Engineer: A tyrosine sits among alanines and arginines on a helical face of the Frankia heme-binding protein. That protein is our target, and the binder is a nanobody.

Target: MTVSLEDARRIIAAGERYAIHLGQPVNLAVVDHAGILVAHVRMDNARLGTVDISVDRACAARASALPSRLVNHTGGELGGGEPGDDGWFRPSSAAGSGLTGAVPLWRNGLIVGAVGVSGGPTPHDEAIARAAAAAY

Starting binder: QVQLQESGGGLVQAGGSLRLSCAASGSITTKSIDGWYRQAPGKQRELLASIFSDGYTFYADSVKDRFTISRDNAKNTVYLQINSLKPEDTAVYYCNSLELLRDGNFQDYWGQGTQVTVSS

Predicted complex (target, then binder):
């Protein structure tokens, strides 16, 4: 099972509405269970150069198969293996926030895709991604 | 359907602390984003902190070192701990709940506000 275009449109709409609520224009991308782009929206006035970042974040979140958090130099909620530059979060050794701007999408315990957001400070991007994923 | 009521405001000296409470009447059965805002006279309402139904918290840069948002699901209540208060923090504080709907819309609920006054 994978995320549908209909679901992707709903996910993006929710994220976009929350981004408007925050006053933060962004790019939002949804990828399927295979990491292939399903839908992408660039909001008016979103910072240039963040289109690819939103897609990359969605792909990374899918690839990690972790709960909601990916960071370049910190990890998510689940403990991982040894330290490295693979993007895994390790709570005992990490100094960062655990924010990634992307959220994997799950159905019945299986990964079906991910949503990635980019355009503002990472905390804003993370909040928007979570609002988007909530519509799934 | 859902009604929010703030409490815990009042007059406090600079350097003091208050805990604001936002009690919700009714049951929220969908995902939500709950938040605290404030509005000083003549200024726009500003977001201070949000807490998502999954426990994720988000803070405005201006307050992230002094304010803490939390939720007690058993009491259906969201709290804002506001520490190291300054006269600039004087405002009406509002709680808000955004109920996220499956179709991509959300329902917006606001409390009536509670006054916080910080004396020098």
């Amino acid at each position: 099972m994978t995320v549908s275009l209909e679901d992707a449109r709903r996910i993006i709409a929710a994220g976009e509405r929350y981004a408007i609520h925050l006053g933060q224009p962004v790019n939002l991308a949804v990828v399927d269970h295979a990491g292939i782009l399903v839908a992408h929206v660039r909001m008016d006035n979103a910072r240039l150069g963040t289109v690819d970042i939103s897609v990359d974040r969605a792909c990374a979140a899918r690839a990690s198969a972790l709960p909601s958090r990916l960071v370049n130099h910190t990890g998510g909620e689940l403990g991982g293996g040894e330290p490295g530059d693979d993007g895994w979060f390790r709570p005992s050794s990490a100094a960062g926030s655990g924010l990634t701007g992307a959220v994997p999408l799950w159905r019945n315990g299986l990964i079906v895709g991910a949503v990635g957001v980019s355009g503002g400070p990472t905390p804003h991007d993370e909040a928007i991604a979570r609002a988007a994923a909530a519509a799934y | 359907q859902v009604q929010l009521q703030e409490s815990g405001g009042g007059l406090v000296q600079a350097g003091g602390s208050l805990r604001l409470s936002c009690a919700a009447s009714g049951s929220i059965t969908t995902k939500s984003i709950d938040g605290w805002y404030r509005q000083a006279p003549g200024k726009q309402r500003e977001l201070l902190a949000s807490i998502f139904s999954d426990g994720y918290t988000f803070y405005a840069d201006s307050v992230k070192d002094r304010f803490t948002i939390s939720r007690d699901n058993a009491k259906n209540t969201v709290y804002l701990q506001i520490n190291s208060l300054k006269p600039e923090d004087t405002a009406v504080y509002y709680c808000n709940s955004l109920e996220l709907l499956r179709d991509g819309n959300f329902q917006d609920y606001w409390g009536q506000g509670t006054q916080v006054t910080v004396s020098s």

Analyst: Every verdict on binding, like every structure, is computed rather than measured. Numbering runs sequentially along each chain, without an antibody scheme.

Engineer: The first mutant has methionine in place of Phe58, arginine in place of Asn105 and leucine in place of Phe106. Phe58 touches target Pro123 and His124; the others contact target Arg17. How does the bound state respond?

Analyst: It is predicted to be destabilised. Met58 and Leu106 find packing partners, but Arg105 has none, perhaps repelled by target Arg17.

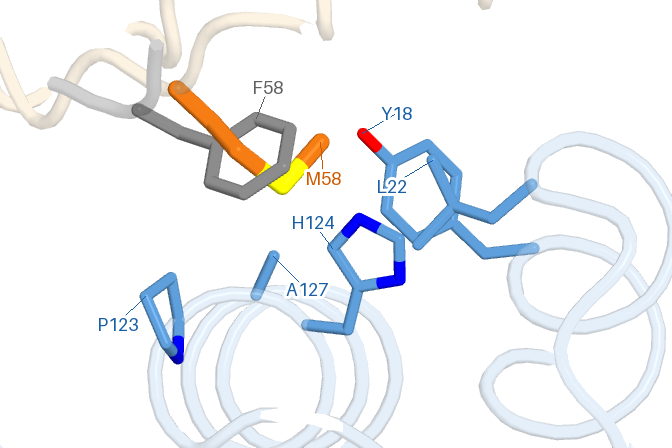
Methionine (orange) in place of Phe58 (gray), with target Leu22, Pro123, His124 and Ala127 in blue. Only one of the repeated predictions is pictured each time, with dashes for its possible hydrogen bonds; the text goes by what most predictions agree on, which may be fewer bonds.

Engineer: Is leucine in place of Phe106, which rests against target Arg17, beneficial, detrimental or neutral alone?

Analyst: Detrimental, in the prediction. Leucine touches target Ala14 and Arg17 and adds a backbone hydrogen bond, so the contacts don't explain the decline.

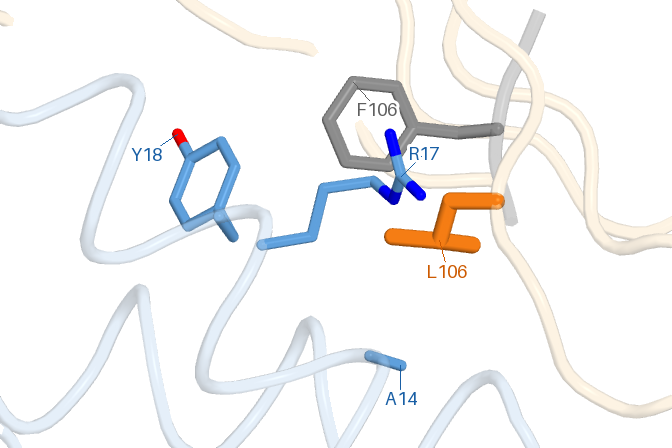
Leucine in place of Phe106, beside target Ala14, Arg17 and Tyr18.

Engineer: Asn105 hydrogen-bonds to target Arg17. Does binding rise with glutamate in its place?

Analyst: No, predicted binding falls. Despite its opposite charge, glutamate only grazes Arg17, and binder Lys31 leaves target Ala134. Either loss may contribute.

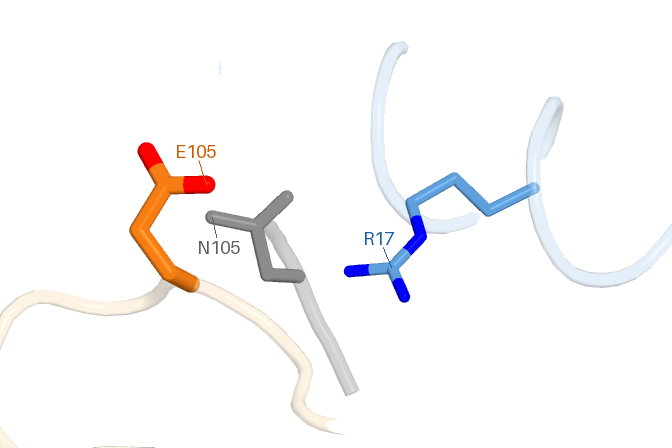
Glutamate in place of Asn105, near target Arg17.

Engineer: Take phenylalanine in place of Tyr56, proline in place of Leu100 and leucine in place of Phe106. On the target, Tyr56 touches Leu99, Glu126, Ala127 and Arg130, Leu100 meets Ala134, and Phe106 meets Arg17. Does the grip tighten or loosen?

Analyst: The modelled grip tightens, making this the best design so far. Phe56 keeps all those partners except Leu99, Pro100 has no stable contact, and Leu106 adds target Ala14. Since Leu106 hurts alone, the gain presumably involves its companions.

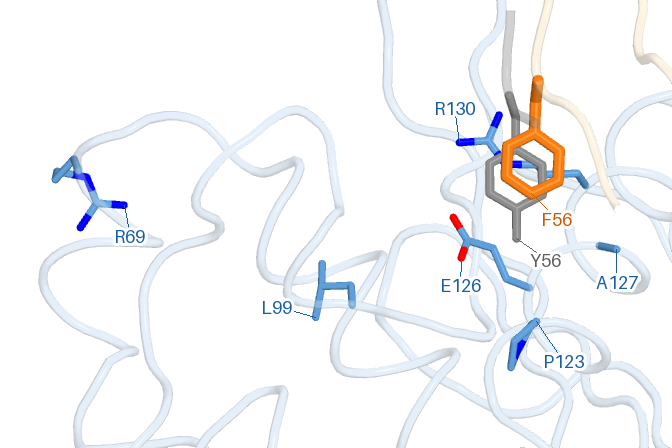
Phenylalanine in place of Tyr56, near target Leu99, Glu126, Ala127 and Arg130.

Engineer: With those swaps kept, Phe56 lies against target Glu126, Ala127 and Arg130. How does glutamate in its place alter recognition?

Analyst: Predicted recognition worsens sharply, with no reliable bound arrangement. Glutamate probably sacrifices the ring's packing while bringing negative charge near Glu126.

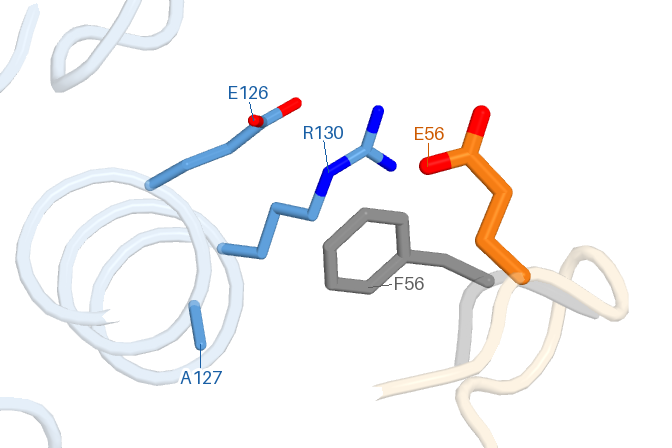
Glutamate in place of Phe56, overlaid on the earlier pose by target Glu126, Ala127 and Arg130.

Engineer: Is leucine in place of Phe58, with threonine in place of Asp103, an upgrade? Phe58 touches target Leu22, Pro123, His124 and Ala127; Asp103 brushes target Arg10.

Analyst: Yes, a predicted upgrade, and both carry forward. Leu58 keeps Leu22, Pro123 and His124, while Thr103 still only brushes Arg10. Binder Gly104 gains a backbone hydrogen bond to target Ala14, and binder Pro100 reaches target Ala134. The CDR3 loop may settle better, though neither swap is isolated.

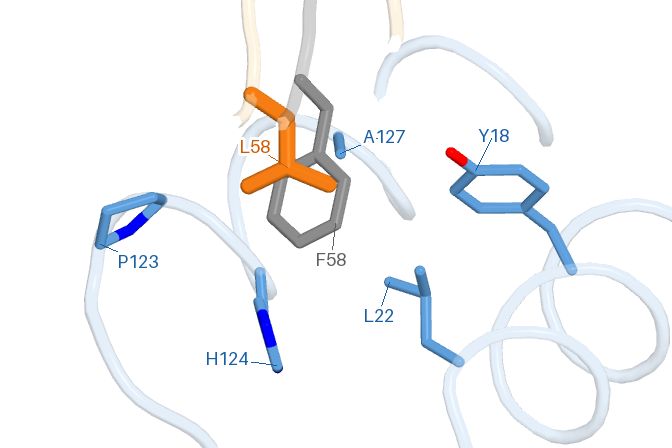
Leucine in place of Phe58, near target Leu22, Pro123 and His124.

Engineer: What happens to the bound state with asparagine in place of Phe52 and proline in place of Gly104? Phe52 contacts target Tyr18, Ala127 and Arg130; Gly104's backbone bonds to target Ala14 and Arg17.

Analyst: It is greatly destabilised in the prediction, and the pose changes. Asn52 hydrogen-bonds to target Gly23 and Gln24, while Pro104 skims target Asp56. Losing the ring could matter, as could proline's lack of a backbone NH.

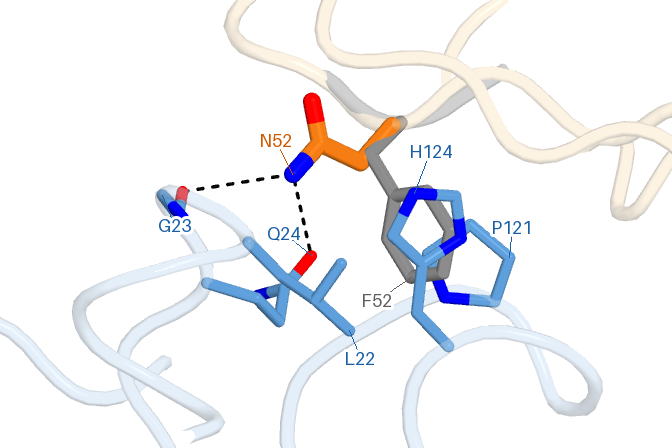
Asparagine in place of Phe52, with the old binder overlaid on the new pose near target Gly23, Gln24, Pro121 and His124.

Engineer: How would you label asparagine in place of Asp54, phenylalanine in place of Leu101 and tyrosine in place of Gly104? Asp54 salt-bridges target Arg130, Leu101 grazes target Ala135, and Gly104 makes those backbone bonds.

Analyst: Strongly detrimental, by prediction, with no trustworthy pose. Asparagine removes the bridge's charge, and tyrosine may crowd the helix that glycine approaches closely.

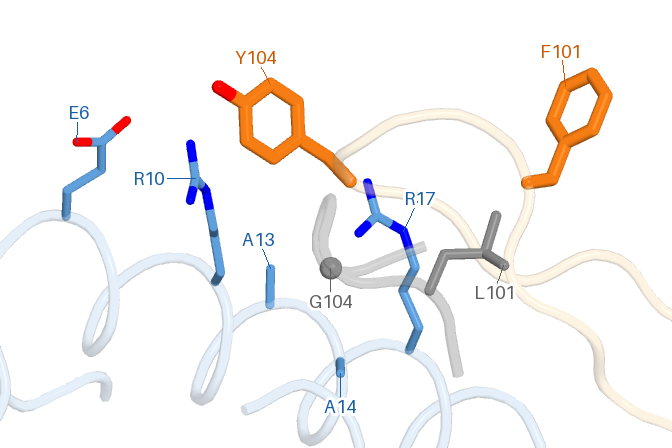
Tyrosine in place of Gly104 and phenylalanine in place of Leu101, overlaid on the earlier pose by target Arg10, Ala14 and Arg17.

Engineer: Does binding rise with leucine in place of Ile33 and tyrosine in place of Asp54? Ile33 nestles against target Tyr18 and Ala131; Asp54 pairs with target Arg130.

Analyst: No, expected binding falls steeply, and the binder's placement is uncertain. The missing charge is one suspect, leucine's different branching another.

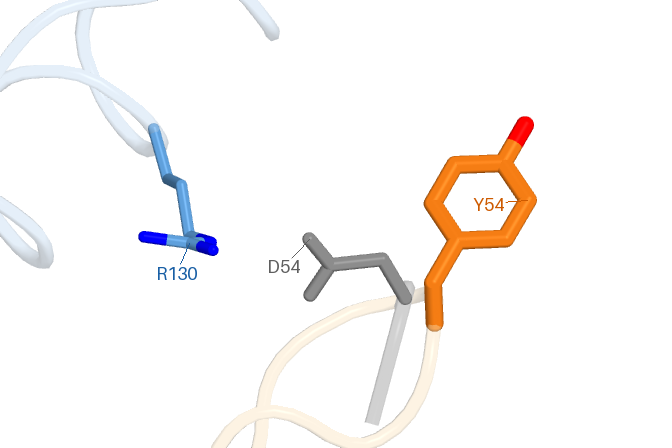
Tyrosine in place of Asp54, overlaid on the earlier pose by target Arg130.

Engineer: Would glutamine in place of Ile33 alone, against target Tyr18 and Ala131, tighten or loosen the grip?

Analyst: Loosen it greatly, the prediction says. Glutamine reaches the same partners, so the likely cost is burying a polar amide on a nonpolar patch.

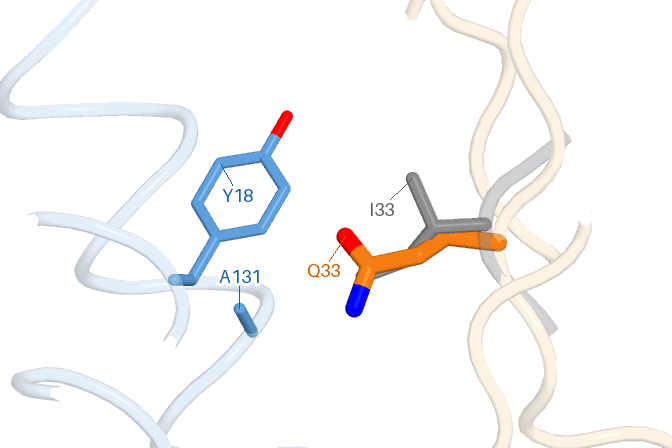
Glutamine in place of Ile33, beside target Tyr18 and Ala131.

Engineer: Consider tyrosine in place of Asp54, tryptophan in place of Phe56 and serine in place of Leu58. Together the old residues cover target Leu22 and the helix face from Pro123 to Arg130. How does recognition change?

Analyst: Computed recognition is far worse, without a dependable pose. Lost charge, added bulk and reduced hydrophobic packing could each contribute.

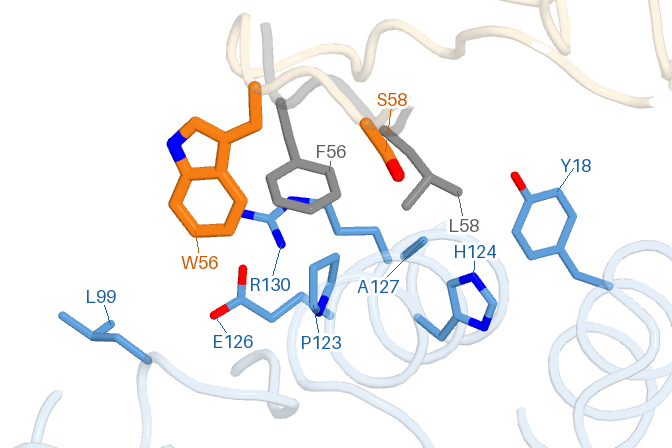
Serine in place of Leu58 and tryptophan in place of Phe56, overlaid on the earlier pose by target Pro123, His124 and Arg130.

Engineer: Is it an upgrade to put tyrosine in place of Ser50, serine in place of Arg102 and alanine in place of Gly104? Ser50 brushes target Tyr18, Arg102 sits near the like-charged target Arg10, and Gly104 bonds to target Ala14 and Arg17.

Analyst: No, a large predicted downgrade, with no convincing placement. Crowding at binder position 50 or 104 may outweigh any relief from repulsion.

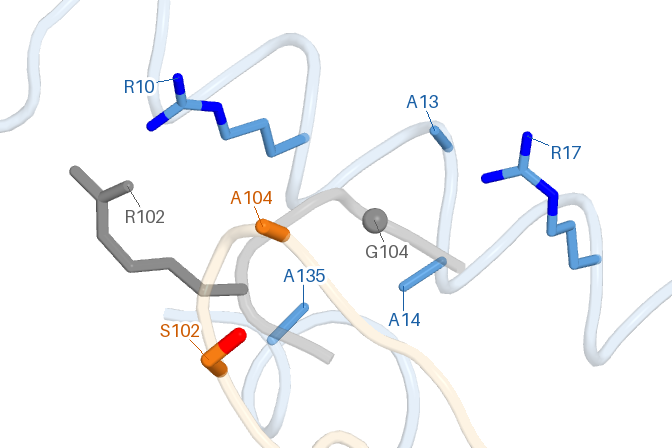
Serine in place of Arg102 and alanine in place of Gly104, overlaid on the earlier pose by target Arg10, Ala14 and Arg17.

Engineer: How does the bound state fare with asparagine in place of Ser50, glycine in place of Phe56 and phenylalanine in place of Leu101? Phe56 covers target Pro123, Glu126, Ala127 and Arg130; the others hardly reach the target.

Analyst: It is heavily destabilised, as modelled. Asn50 hydrogen-bonds to target Tyr18, but Gly56 and Phe101 merely skim the surface. Losing the Phe56 ring plausibly dominates, echoing glutamate there.

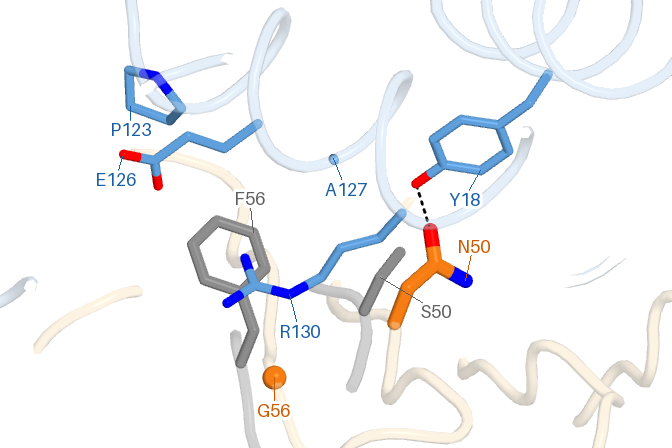
Glycine in place of Phe56 and asparagine in place of Ser50, near target Tyr18, Glu126 and Arg130.

Engineer: Ser53 has no lasting target contact. Is glycine in its place beneficial, detrimental or neutral?

Analyst: Beneficial, by prediction, so it joins the best design so far. Glycine has no lasting contact either, leaving the gain unexplained; it might ease the CDR2 turn.

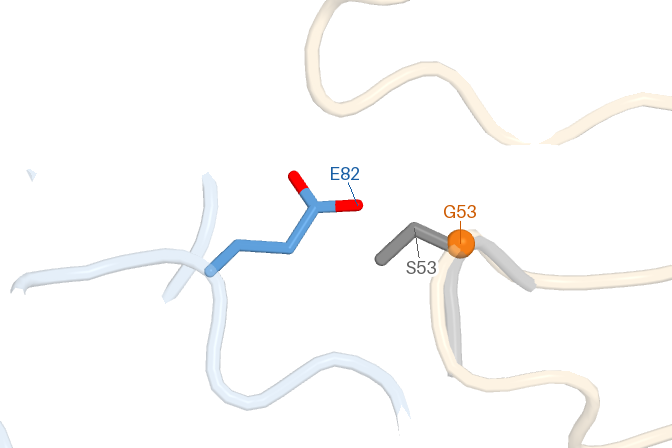
Glycine in place of Ser53, with the old binder overlaid on the new pose and target Glu82 drawn.

Engineer: Asn105 still hydrogen-bonds to target Arg17. In this background, does glutamate in its place raise binding?

Analyst: No, predicted binding stays about flat. Glutamate again only grazes Arg17, so that bond's value apparently depends on the surrounding design.

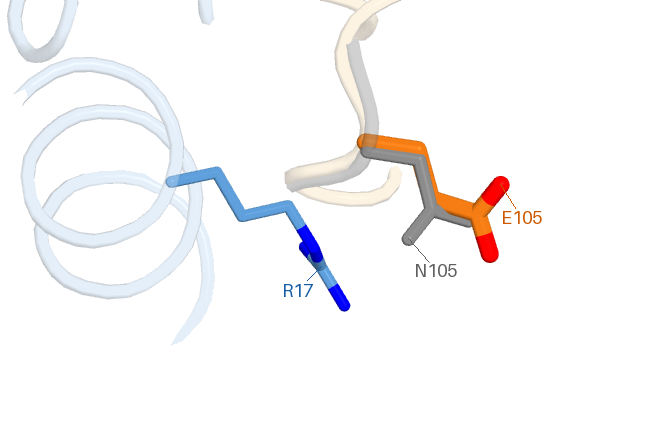
Glutamate in place of Asn105, beside target Arg17.

Engineer: What about the grip with histidine in place of Lys31, aspartate in place of Asn105 and phenylalanine in place of Leu106? On the target, Lys31 contacts Ala134 and the Tyr136 backbone, Asn105 bonds to Arg17, and Leu106 touches Arg17 and Tyr18.

Analyst: The predicted grip loosens greatly. Asp105 salt-bridges Arg17 and Phe106 still packs, but His31 loses hold, and binder Asp54, Phe56 and Pro100 shed some packing. The new bridge seemingly cannot compensate.

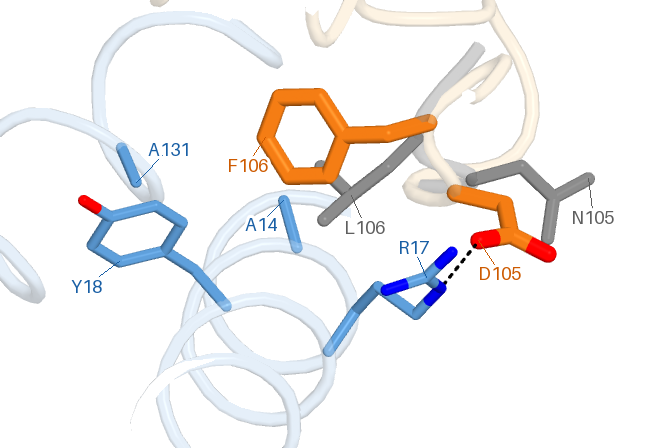
Phenylalanine in place of Leu106 and aspartate in place of Asn105, near target Ala14, Arg17, Tyr18 and Ala131.

Engineer: Which design is best overall?

Analyst: The one carrying Gly53, Phe56, Leu58, Pro100, Thr103 and Leu106. It is predicted to bind far better than the start, with a confidently modelled interface.

Final binder: QVQLQESGGGLVQAGGSLRLSCAASGSITTKSIDGWYRQAPGKQRELLASIFGDGFTLYADSVKDRFTISRDNAKNTVYLQINSLKPEDTAVYYCNSLEPLRTGNLQDYWGQGTQVTVSS

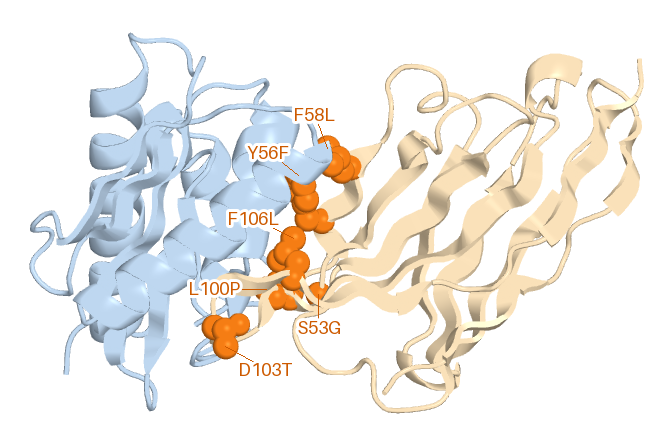
The final complex, with the target pale blue, the binder pale orange and side chains changed from the start as orange spheres.

Engineer: What does this target want from a binder?

Analyst: The predictions favor a nonpolar core: binder Ile33 and Phe52 around target Tyr18, a phenyl ring at 56 along target Glu126 to Arg130, and leucine at 58 by target Leu22 and His124. Binder Tyr37 and Leu98 meet target His21, though neither is varied. At the edges, they favor aspartate at 54 facing target Arg130, lysine at 31 by the target's C-terminus, and glycines at 53 and 104.

They disfavor polar or charged replacements such as glutamine at 33 and glutamate at 56. Replacing binder Lys31, Phe52, Asp54 or Gly104 also looks risky, although that evidence comes only from combined swaps.